User: The target is a discoidin domain-containing protein from Actinomycetes, possibly just one domain of it: MYSVSRANDADPNSYWESANNAFPQSLGADLGSQTTVSRLVLRLPAGWGARTETLSVLTSTDGNSWSTAKASAGYGFDPATGNTVTVTFPATSARHLRVTFTGNTGWPAAQLSDIQAYAS

The starting binder is an antibody Fv: VH: EVQLVESGGGLVKPGGSLKLSCAASGFTFSRLEMSWVRQSPEKRLEWVAEVNPSDSNKYYPDTLTGRFTISRDNAKNTLYLEMTSLRSEDTAMYYCASQEGTKQYWGQGTLVTVSA VL: DIVMTQSPSSLAVSVGEKVTMSCRSSQSLLTEDGKYNVLAWFQQKPGQSPKMLIYWASKRASGVPDRFTGSGSGTDFTLTISSVQAEDLAVYYCKQEWYPHTFGGGTKLEIK

In silico complex, binder last:
């Protein structure tokens, strides 16, 4: 089980945000070594209002060649359930993750506060 | 108790300028997106501007871009709307608003009247 | 911009009656994957600021009574009040939350 935090890992209210009106946008994470991954947990700050983000998950072993682990889909970040989204996909061996965003109904840019990656 | 209190409205001639303020208390202002929404005398609601928590990203409808500027001072828990080149169609009650979790907060509004 | 059209502009009912009101959008509000309709309903009582009732077309906001139900998809949406109470006197607005956000013109509910 691996946990990867984005933007100031010590503050759950910090977040990464892309430029406005510039979709698609991507956020990468390096797991440090080749690791089996089958699930991501994605978070926005718990106090934010509901929004949907459209995103896909790509994986790579070398950071140069990328495979799609999860095709683009909409995910609802709902404050009623902690603004937390789980993305599951068939287990794959990867060192590098990329989340690619194409839409957000809460702001016209990509937003994310945390990524946690899991083998199961 | 959450409060959003707008001020700075008034009577202005066309072409003039005003700067509205919204004082916030009772919630963690610096962690939330903030918005301005206006309501015309005909009761139509129109979204005016939005700013992210750090004041680094802002968004406006195209018809207001270049005339209105949203900003915030997180140290003072205050949201601003600077309006320039005002027109009669800008006459409205201006509300500041935010959402914390599943709760929305709205102020009481401040009236802007643009008339010759 | 997405144009939101509400009907009727006003209606009057007695306490306990069922009310429906309509909101239509000029473009689909559904996300590309077909899972979410990006539409909210707001209530504005006389002398008050708006209050959100419904988000994502059908989810009730915190503290909103069960008598308020949102339904519909794509371009056609309905707010239903199953048994109107005296305190429901208000103007009701729909709002689409794609950018730029736009509101419908409102439906005024009066109590006989």
């Amino acid at each position: 089980m691996y946990s990867v935090s984005r933007a100031n890992d010590a503050d759950p209210n910090s977040y990464w945000e892309s430029a406005n009106n510039a979709f698609p946008q991507s956020l990468g994470a390096d797991l440090g070594s080749q690791t089996t991954v089958s699930r991501l947990v994605l978070r926005l700050p718990a106090g934010w209002g509901a929004r949907t983000e459209t995103l896909s998950v790509l994986t790579s072993t070398d950071g140069n060649s990328w495979s799609t682990a999860k095709a683009s889909a909409g995910y609802g970040f709902d404050p009623a359930t902690g603004n937390t989204v789980t993305v599951t996909f068939p287990a794959t061996s990867a060192r590098h993750l990329r989340v690619t965003f194409t839409g957000n109904t809460g702001w016209p840019a990509a937003q994310l506060s945390d990524i946690q990656a899991y083998a199961s | 108790e959450v409060q959003l209190v707008e001020s700075g409205g008034g009577l202005v001639k066309p072409g003039g300028s005003l700067k509205l303020s919204c004082a916030a208390s009772g919630f963690t202002f610096s962690r939330l997106e903030m918005s301005w929404v206006r309501q015309s005398p005909e009761k139509r609601l129109e979204w005016v501007a939005e700013v992210n928590p750090s004041d680094s990203n802002k968004y406006y409808p195209d018809t207001l871009t270049g005339r209105f500027t949203i900003s915030r001072d997180n140290a003072k828990n205050t949201l601003y709307l600077e309006m320039t080149s005002l027109r009669s169609e800008d006459t409205a009650m201006y509300y500041c608003a935010s959402q914390e979790g599943t709760k929305q907060y709205w102020g009481q509004g401040t009236l802007v009247t643009v008339s010759a | 911009d997405i144009v939101m059209t509400q009907s009727p502009s006003s209606l009057a009912v007695s306490v306990g009656e069922k009310v429906t009101m309509s909101c239509r959008s000029s473009q689909s509000l559904l996300t590309e994957d077909g899972k979410y309709n990006v539409l909210a309903w707001f209530q504005q009582k006389p002398g008050q600021s708006p209050k959100m009732l419904i988000y994502w077309a059908s989810k009730r906001a915190s503290g909103v009574p069960d008598r308020f139900t949102g339904s519909g998809s794509g371009t056609d949406f309905t707010l239903t009040i199953s048994s109107v109470q005296a305190e429901d006197l208000a103007v009701y607005y729909c709002k689409q939350e794609w950018y730029p956000h736009t509101f419908g013109g409102g439906t005024k509910l009066e109590i006989k």

Where does it sit?

Reply: Across target strands and loops around E17, R51, G76 and W107. VH covers the side with Y15, E17 and R51, VL covers T52 and A73 to D78, and both meet W107. Numbering runs sequentially along each chain, and antibody positions are marked VH or VL. All structures and binding effects here are computed, not measured.

User: The first candidate is VH Q99S with VL Y36N/V38E. VH Q99 rests on target G49, VL V38 on T105, and VL Y36 lies over T52, Y75 and G76, hydrogen-bonding to the G76 backbone. Is this predicted to be a step backward?

Reply: Yes, modelled binding worsens, so the start remains the baseline. VL E38 gains a hydrogen bond to target T52, but the serine and asparagine only graze the target. Losing the tyrosine's broad cover of the strand is a likely cost.

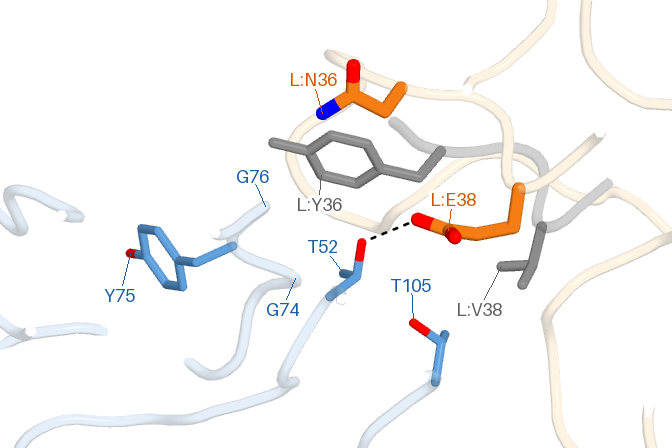
VL Y36N/V38E near target T52, G76 and T105, with old side chains gray, new ones orange and target residues blue. Here and below, any dashes link polar atoms that lie close in one sampled model; the text follows the consensus of the predictions, so the two can differ.

User: Next is VH Q99E/T102D with VL T31D. In CDR-H3, Q99 touches target G49 and T102 touches P79 and A80; VL T31 meets T52. Is predicted binding better?

Reply: No, about the same, and the baseline stands. VH E99 still rests on target G49, while both aspartates make only faint contact. The threonine contacts may be worth little, or their loss may be offset.

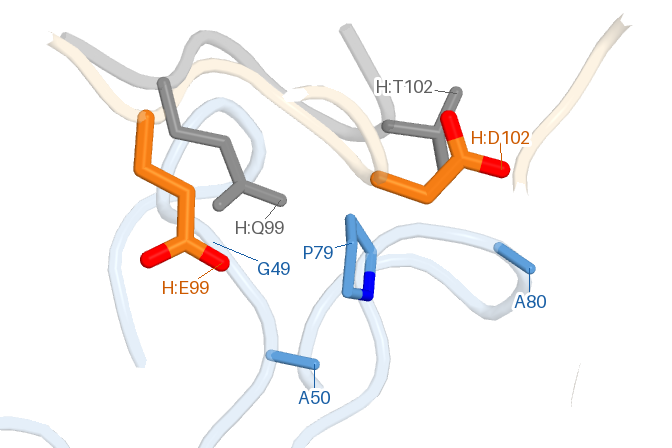
VH Q99E/T102D beside target G49, P79 and A80.

User: Take VH T102V with VL Y99R. The threonine meets target P79 and A80; the CDR-L3 tyrosine covers G106 to P108 and bonds to the G106 backbone. Would modelled binding stay the same?

Reply: No, it would decrease, so neither is kept. VH V102 touches only target P79. VL R99 bonds to the T105 and G106 backbone but leaves W107 and P108, suggesting that polar bonds cannot replace packing on those rings.

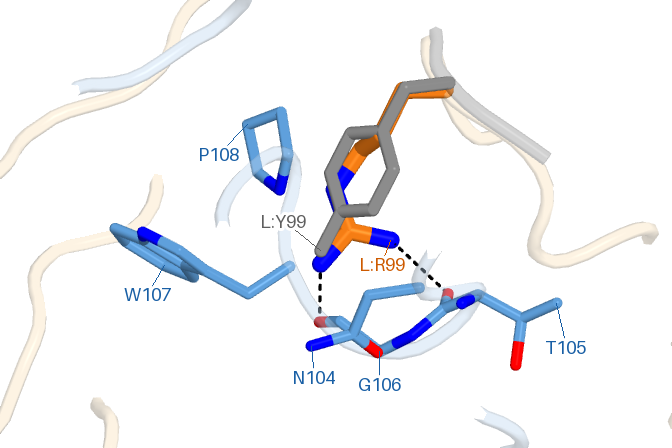
VL Y99R at target T105 to P108.

User: Is VL S58K/K59N/Y99L a predicted improvement? In CDR-L2, S58 has no steady contact and K59 forms a salt bridge with target D78. VL Y99 covers G106 to P108.

Reply: Yes, an improvement, and the new baseline. VL L99 keeps the packing on target W107 and P108, and VH N52 gains a hydrogen bond to Y15. Yet the salt bridge and the G106 bond disappear, and VL K58 makes no steady contact, so the contacts don't readily explain the gain.

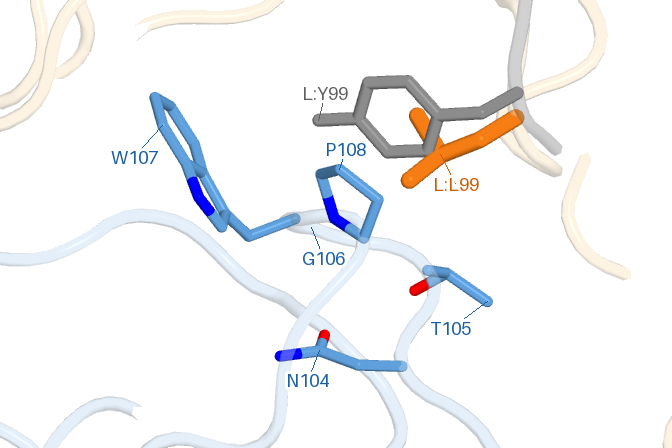
VL Y99L beside target W107 and P108.

User: VH E33 pairs with target R51, touches W107 and bonds to Q111, while VH P53 sits against Y15. Is VH E33D/P53H expected to be worse than the baseline?

Reply: Yes, far worse, and it is dropped. VH H53 keeps target Y15 and adds a hydrogen bond, but VH D33 loses every steady contact. Aspartate has the same charge but is one carbon shorter, probably too short to reach R51.

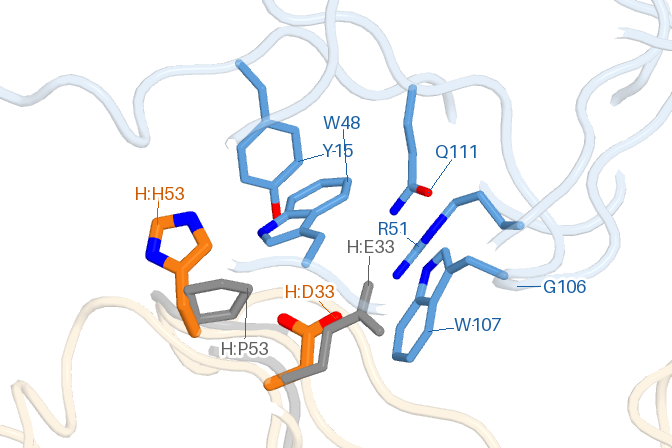
VH E33D/P53H near target Y15, R51, W107 and Q111.

User: In CDR-H2, V51 grazes target W107, N52 touches it and bonds to Y15 and E17, and P53 meets Y15. Would VH V51Y/N52F/P53F set predicted binding back?

Reply: Yes, by a long way, so the baseline holds. The prediction settles on no reliable arrangement, leaving the new contacts unknown. Three adjacent aromatic rings may overcrowd the loop.

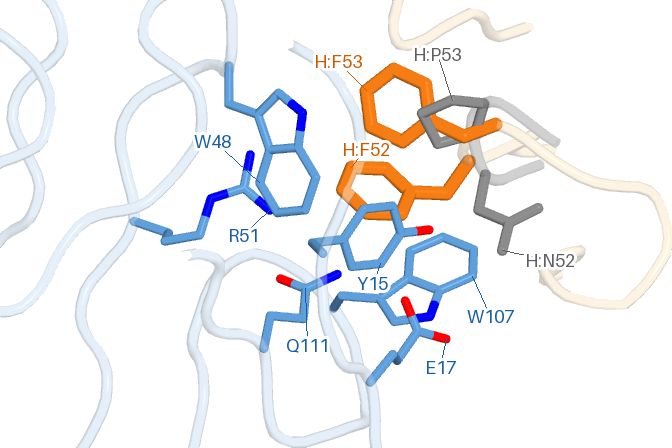
VH N52F/P53F with target Y15, E17 and W107.

User: Does VH Q99E with VL N59K improve modelled binding? The glutamine rests on target G49, and the asparagine only brushes D78.

Reply: No, it is about the same, and neither is adopted. VH E99 keeps target G49 and VL K59 restores the D78 salt bridge. VH N52 loses its bond to Y15, however, which may cancel any benefit.

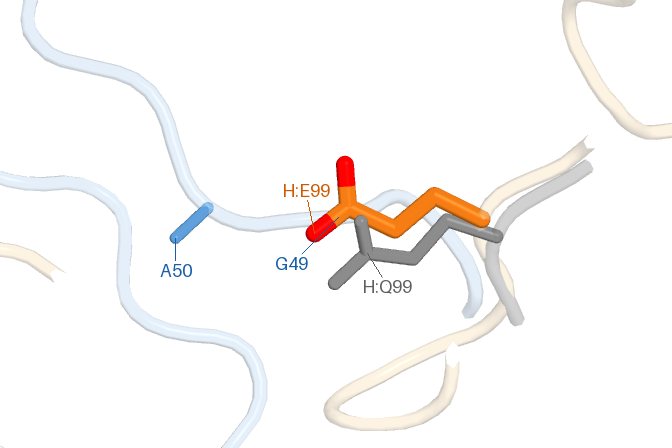
VH Q99E beside target G49 and A50.

User: VH T102 lies against target P79 and A80. VL Y55, a framework residue, touches A50 and D78 and bonds to the latter. With VH T102L and VL Y55H, would predicted binding remain the same?

Reply: Yes, roughly, so the baseline stays. VH L102 keeps both contacts, whereas VL H55 hardly reaches the target. The D78 bond seems dispensable here, unless leucine's larger nonpolar surface compensates.

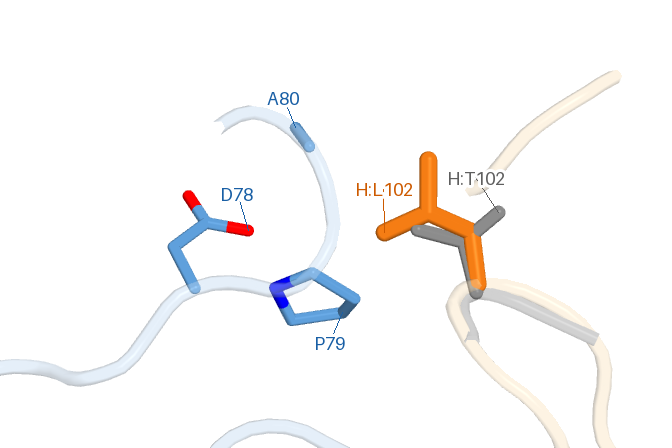
VH T102L beside target D78, P79 and A80.

User: Is VH L32F/N57Y with VL T31I a predicted improvement? VH L32 skims target G47 and W48, VH N57 bonds to E17 and N20 and touches W107, and VL T31 meets T52.

Reply: No, a step backward, and it is set aside. VH F32 packs more fully and VL I31 keeps target T52. VH Y57 bonds to N21 instead of E17 and N20, and VH K58 loses its backbone bond to N20. Disrupting that polar network plausibly outweighs the added packing.

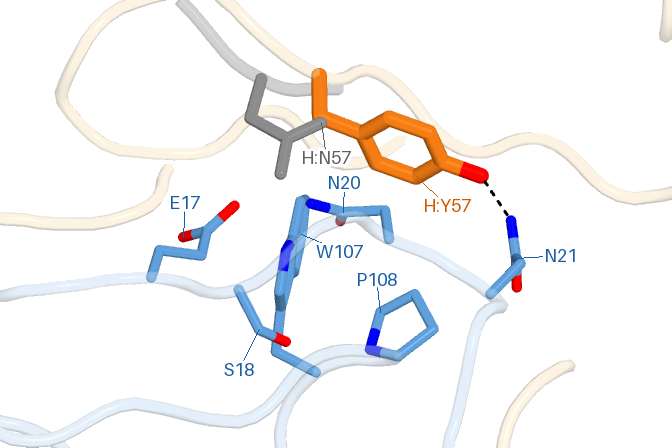
VH N57Y among target E17, N20, N21 and W107.

User: Consider VH R31K with VL E97D/L99Y. VH R31 touches target N13 and bonds through its backbone to W48, VL E97 grazes T105, and VL L99 meets W107 and P108. Is this modelled as worse?

Reply: No, it's better, and becomes the baseline. VH K31 keeps arginine's contacts and VL D97 settles against target T105. VL Y99 spans T105 to P108, bonding to the G106 and W107 backbone. Closer cover of this loop may explain the gain, though no substitution is isolated.

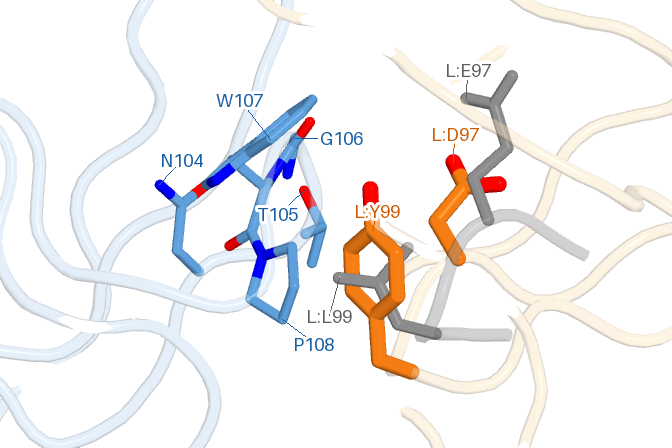
VL E97D/L99Y along target N104 to P108.

User: VH E50 and N52 both touch target W107, with N52 also bonding to E17, and VL W98 rests on T105. Would VH E50V/N52D with VL W98L be a predicted step backward?

Reply: Yes, a large one, so none is kept. Those packing contacts survive, and VH D52 bonds to target Y15, but its negative charge now lies close to E17. Repulsion is a likely contributor, and VH E33 also loses its bond to Q111.

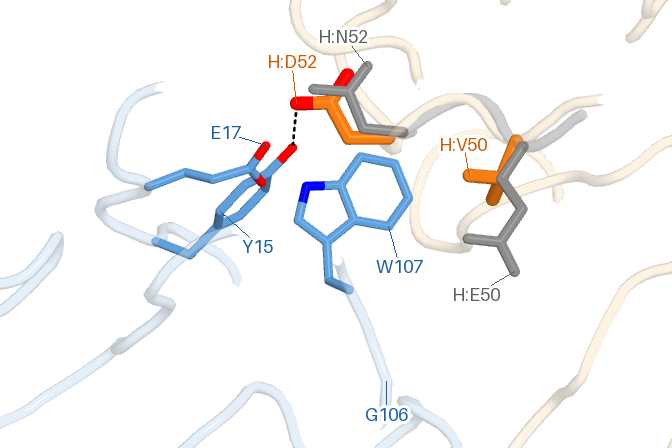
VH E50V/N52D near target Y15, E17 and W107.

User: Does VH P53W with VL Y99M give better predicted binding? The proline meets target Y15, and the tyrosine covers T105 to P108 with its backbone bonds.

Reply: No, much worse; the baseline is unchanged. VH W53 still touches target Y15, but VL M99 retains only W107. Reduced cover of that loop probably hurts, and replacing proline may also unsettle CDR-H2.

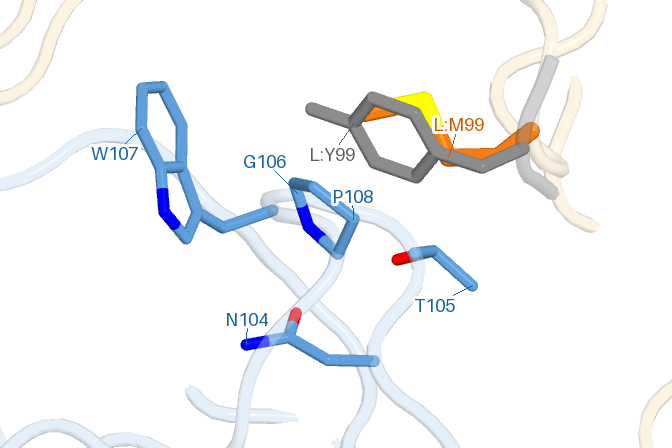
VL Y99M at target T105 to P108.

User: VH K31 contacts target N13 and W48, while VL V38 and D97 both touch T105. With VH K31F and VL V38L/D97T, would modelled binding hold level?

Reply: No, it would fall sharply, so these are discarded. VH F31 and VL L38 keep the old contacts, while VL T97 drifts from target T105. Bonds from VH E33 to Q111 and VH K58 to N20 vanish, hinting at a wider shift, but the local changes hardly explain so large a drop.

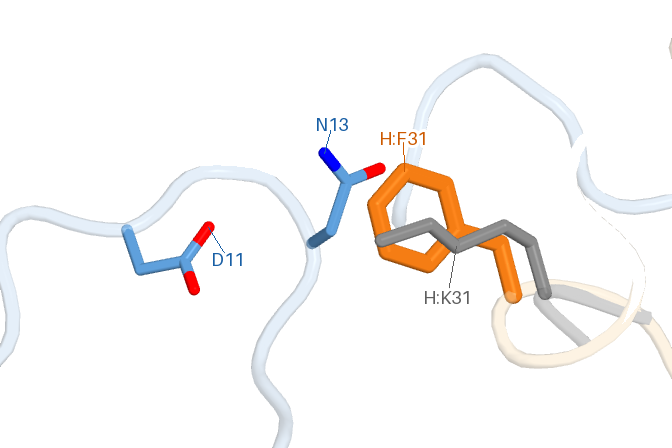
VH K31F near target D11 and N13.

User: On the current baseline, VH Q99 rests on target G49 and VL N59 has no steady contact. Is VH Q99E with VL N59K a predicted improvement here?

Reply: Yes, and it becomes the baseline. VH E99 keeps target G49 and VL K59 pairs with D78, although VH N52 loses its E17 bond. The salt bridge is the likeliest benefit. The same pair was neutral earlier, so its value apparently depends on the rest of the binder.

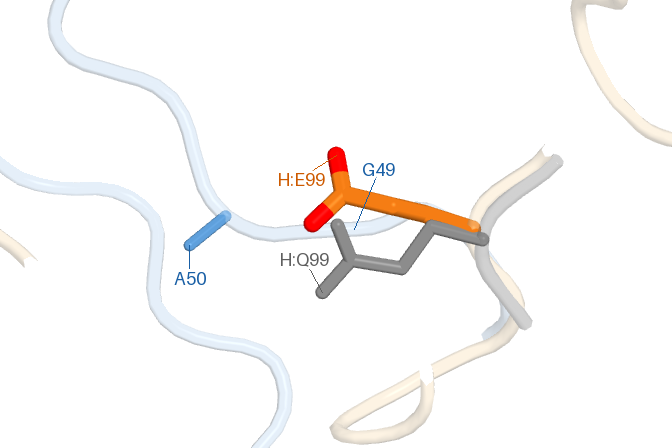
VH Q99E next to target G49 and A50.

User: Is VH K31S with VL Y36N/H101D expected to bind worse? VH K31 contacts target N13 and W48, VL Y36 covers T52 and G74 to G76, and VL H101 brushes T105.

Reply: Yes, far worse, and it is dropped. VH S31 keeps only the backbone bond to target W48, and neither new VL residue makes steady contact. Both candidates carrying VL Y36N decline, which points to the tyrosine without isolating it.

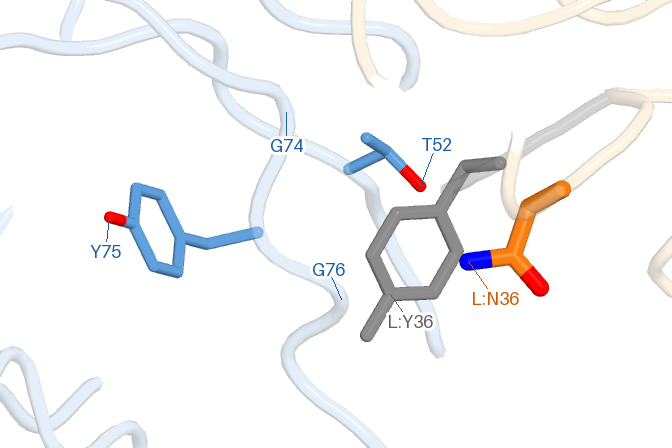
VL Y36N facing target T52 and G74 to G76.

User: VL D33 touches target A73 and bonds to the G74 backbone, and VL H101 grazes T105. Would VL D33N/H101T set predicted binding back?

Reply: Yes, substantially, so the baseline stays. VL N33 preserves those contacts, while VL T101 has none that last, and VL W56 loses a bond to target T52. These small changes leave the drop largely unexplained. VL H101 might support the fold of its loop, since both candidates replacing it fare badly.

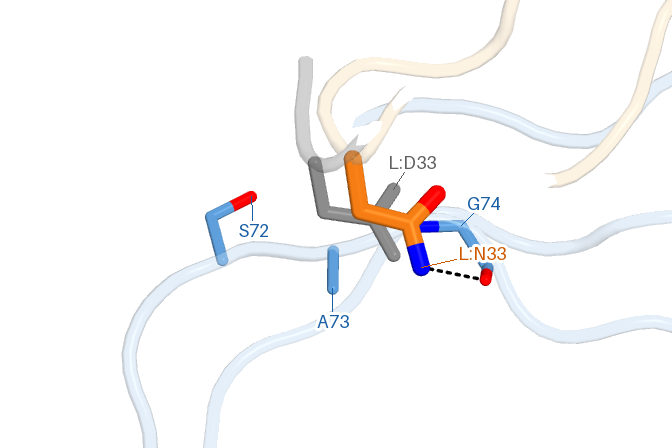
VL D33N beside target S72, A73 and G74.

User: VH N52 touches target W107, VL Y55 meets A50 and bonds to D78, and VL W98 covers G103 to T105. Is modelled binding better with VH N52L and VL Y55S/W98V?

Reply: No, far worse, and it is not adopted. No dependable docking emerges, so new contacts cannot be read. Shrinking two aromatics while putting leucine near target E17 could weaken several patches at once.

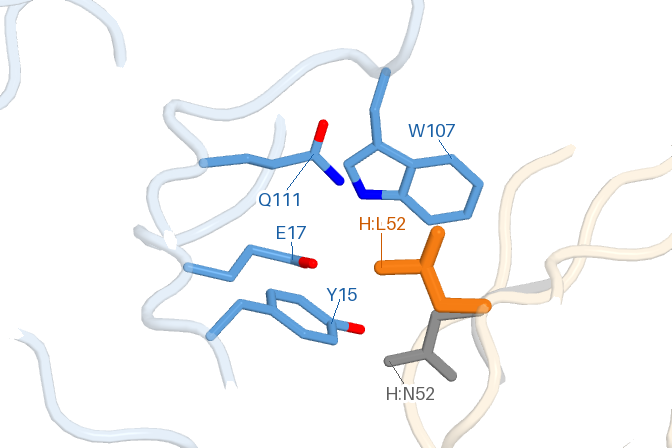
VH N52L with target Y15, E17, W107 and Q111.

User: Which design comes out best overall?

Reply: The start plus VH R31K/Q99E and VL S58K/E97D. It is predicted to bind far better than the start, with a confidently modelled interface: VH: EVQLVESGGGLVKPGGSLKLSCAASGFTFSKLEMSWVRQSPEKRLEWVAEVNPSDSNKYYPDTLTGRFTISRDNAKNTLYLEMTSLRSEDTAMYYCASEEGTKQYWGQGTLVTVSA VL: DIVMTQSPSSLAVSVGEKVTMSCRSSQSLLTEDGKYNVLAWFQQKPGQSPKMLIYWAKKRASGVPDRFTGSGSGTDFTLTISSVQAEDLAVYYCKQDWYPHTFGGGTKLEIK

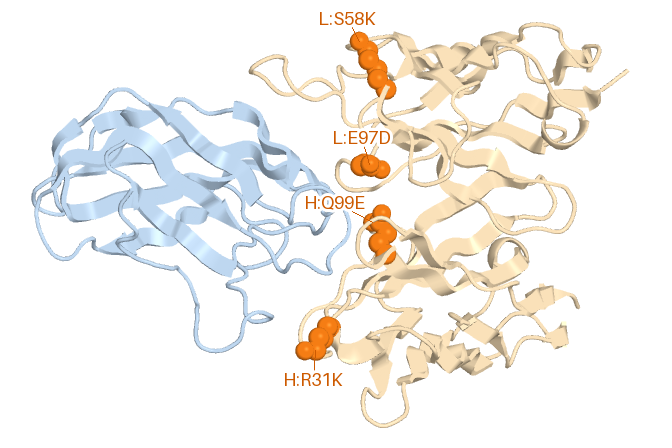
The final complex, with the target pale blue, the binder pale orange and side chains that differ from the start as orange spheres.

User: What does this target want from a binder?

Reply: The predictions favor broad cover of its T105 to P108 loop, with tyrosine at VL 99, tryptophan at VL 98 and aspartate at VL 97. Leucine at VL 99 is workable, while arginine and methionine appear only in poorer candidates. They also favor tyrosine at VL 36 over the target's G74 to G76 strand.

Among charged and polar contacts, they favor glutamate at VH 33, long enough to reach target R51, and neutral asparagines at VH 52 and 57 near E17 and W107. Lysine at VL 59 pairs with target D78, though its benefit depends on context. VH 102 and VL 55 seem more tolerant.

They disfavor bulky replacements in CDR-H2, an acid at VH 52, shrinking VL Y36 or W98, and replacing VL H101. Every candidate combines substitutions, so each single-position preference remains an inference.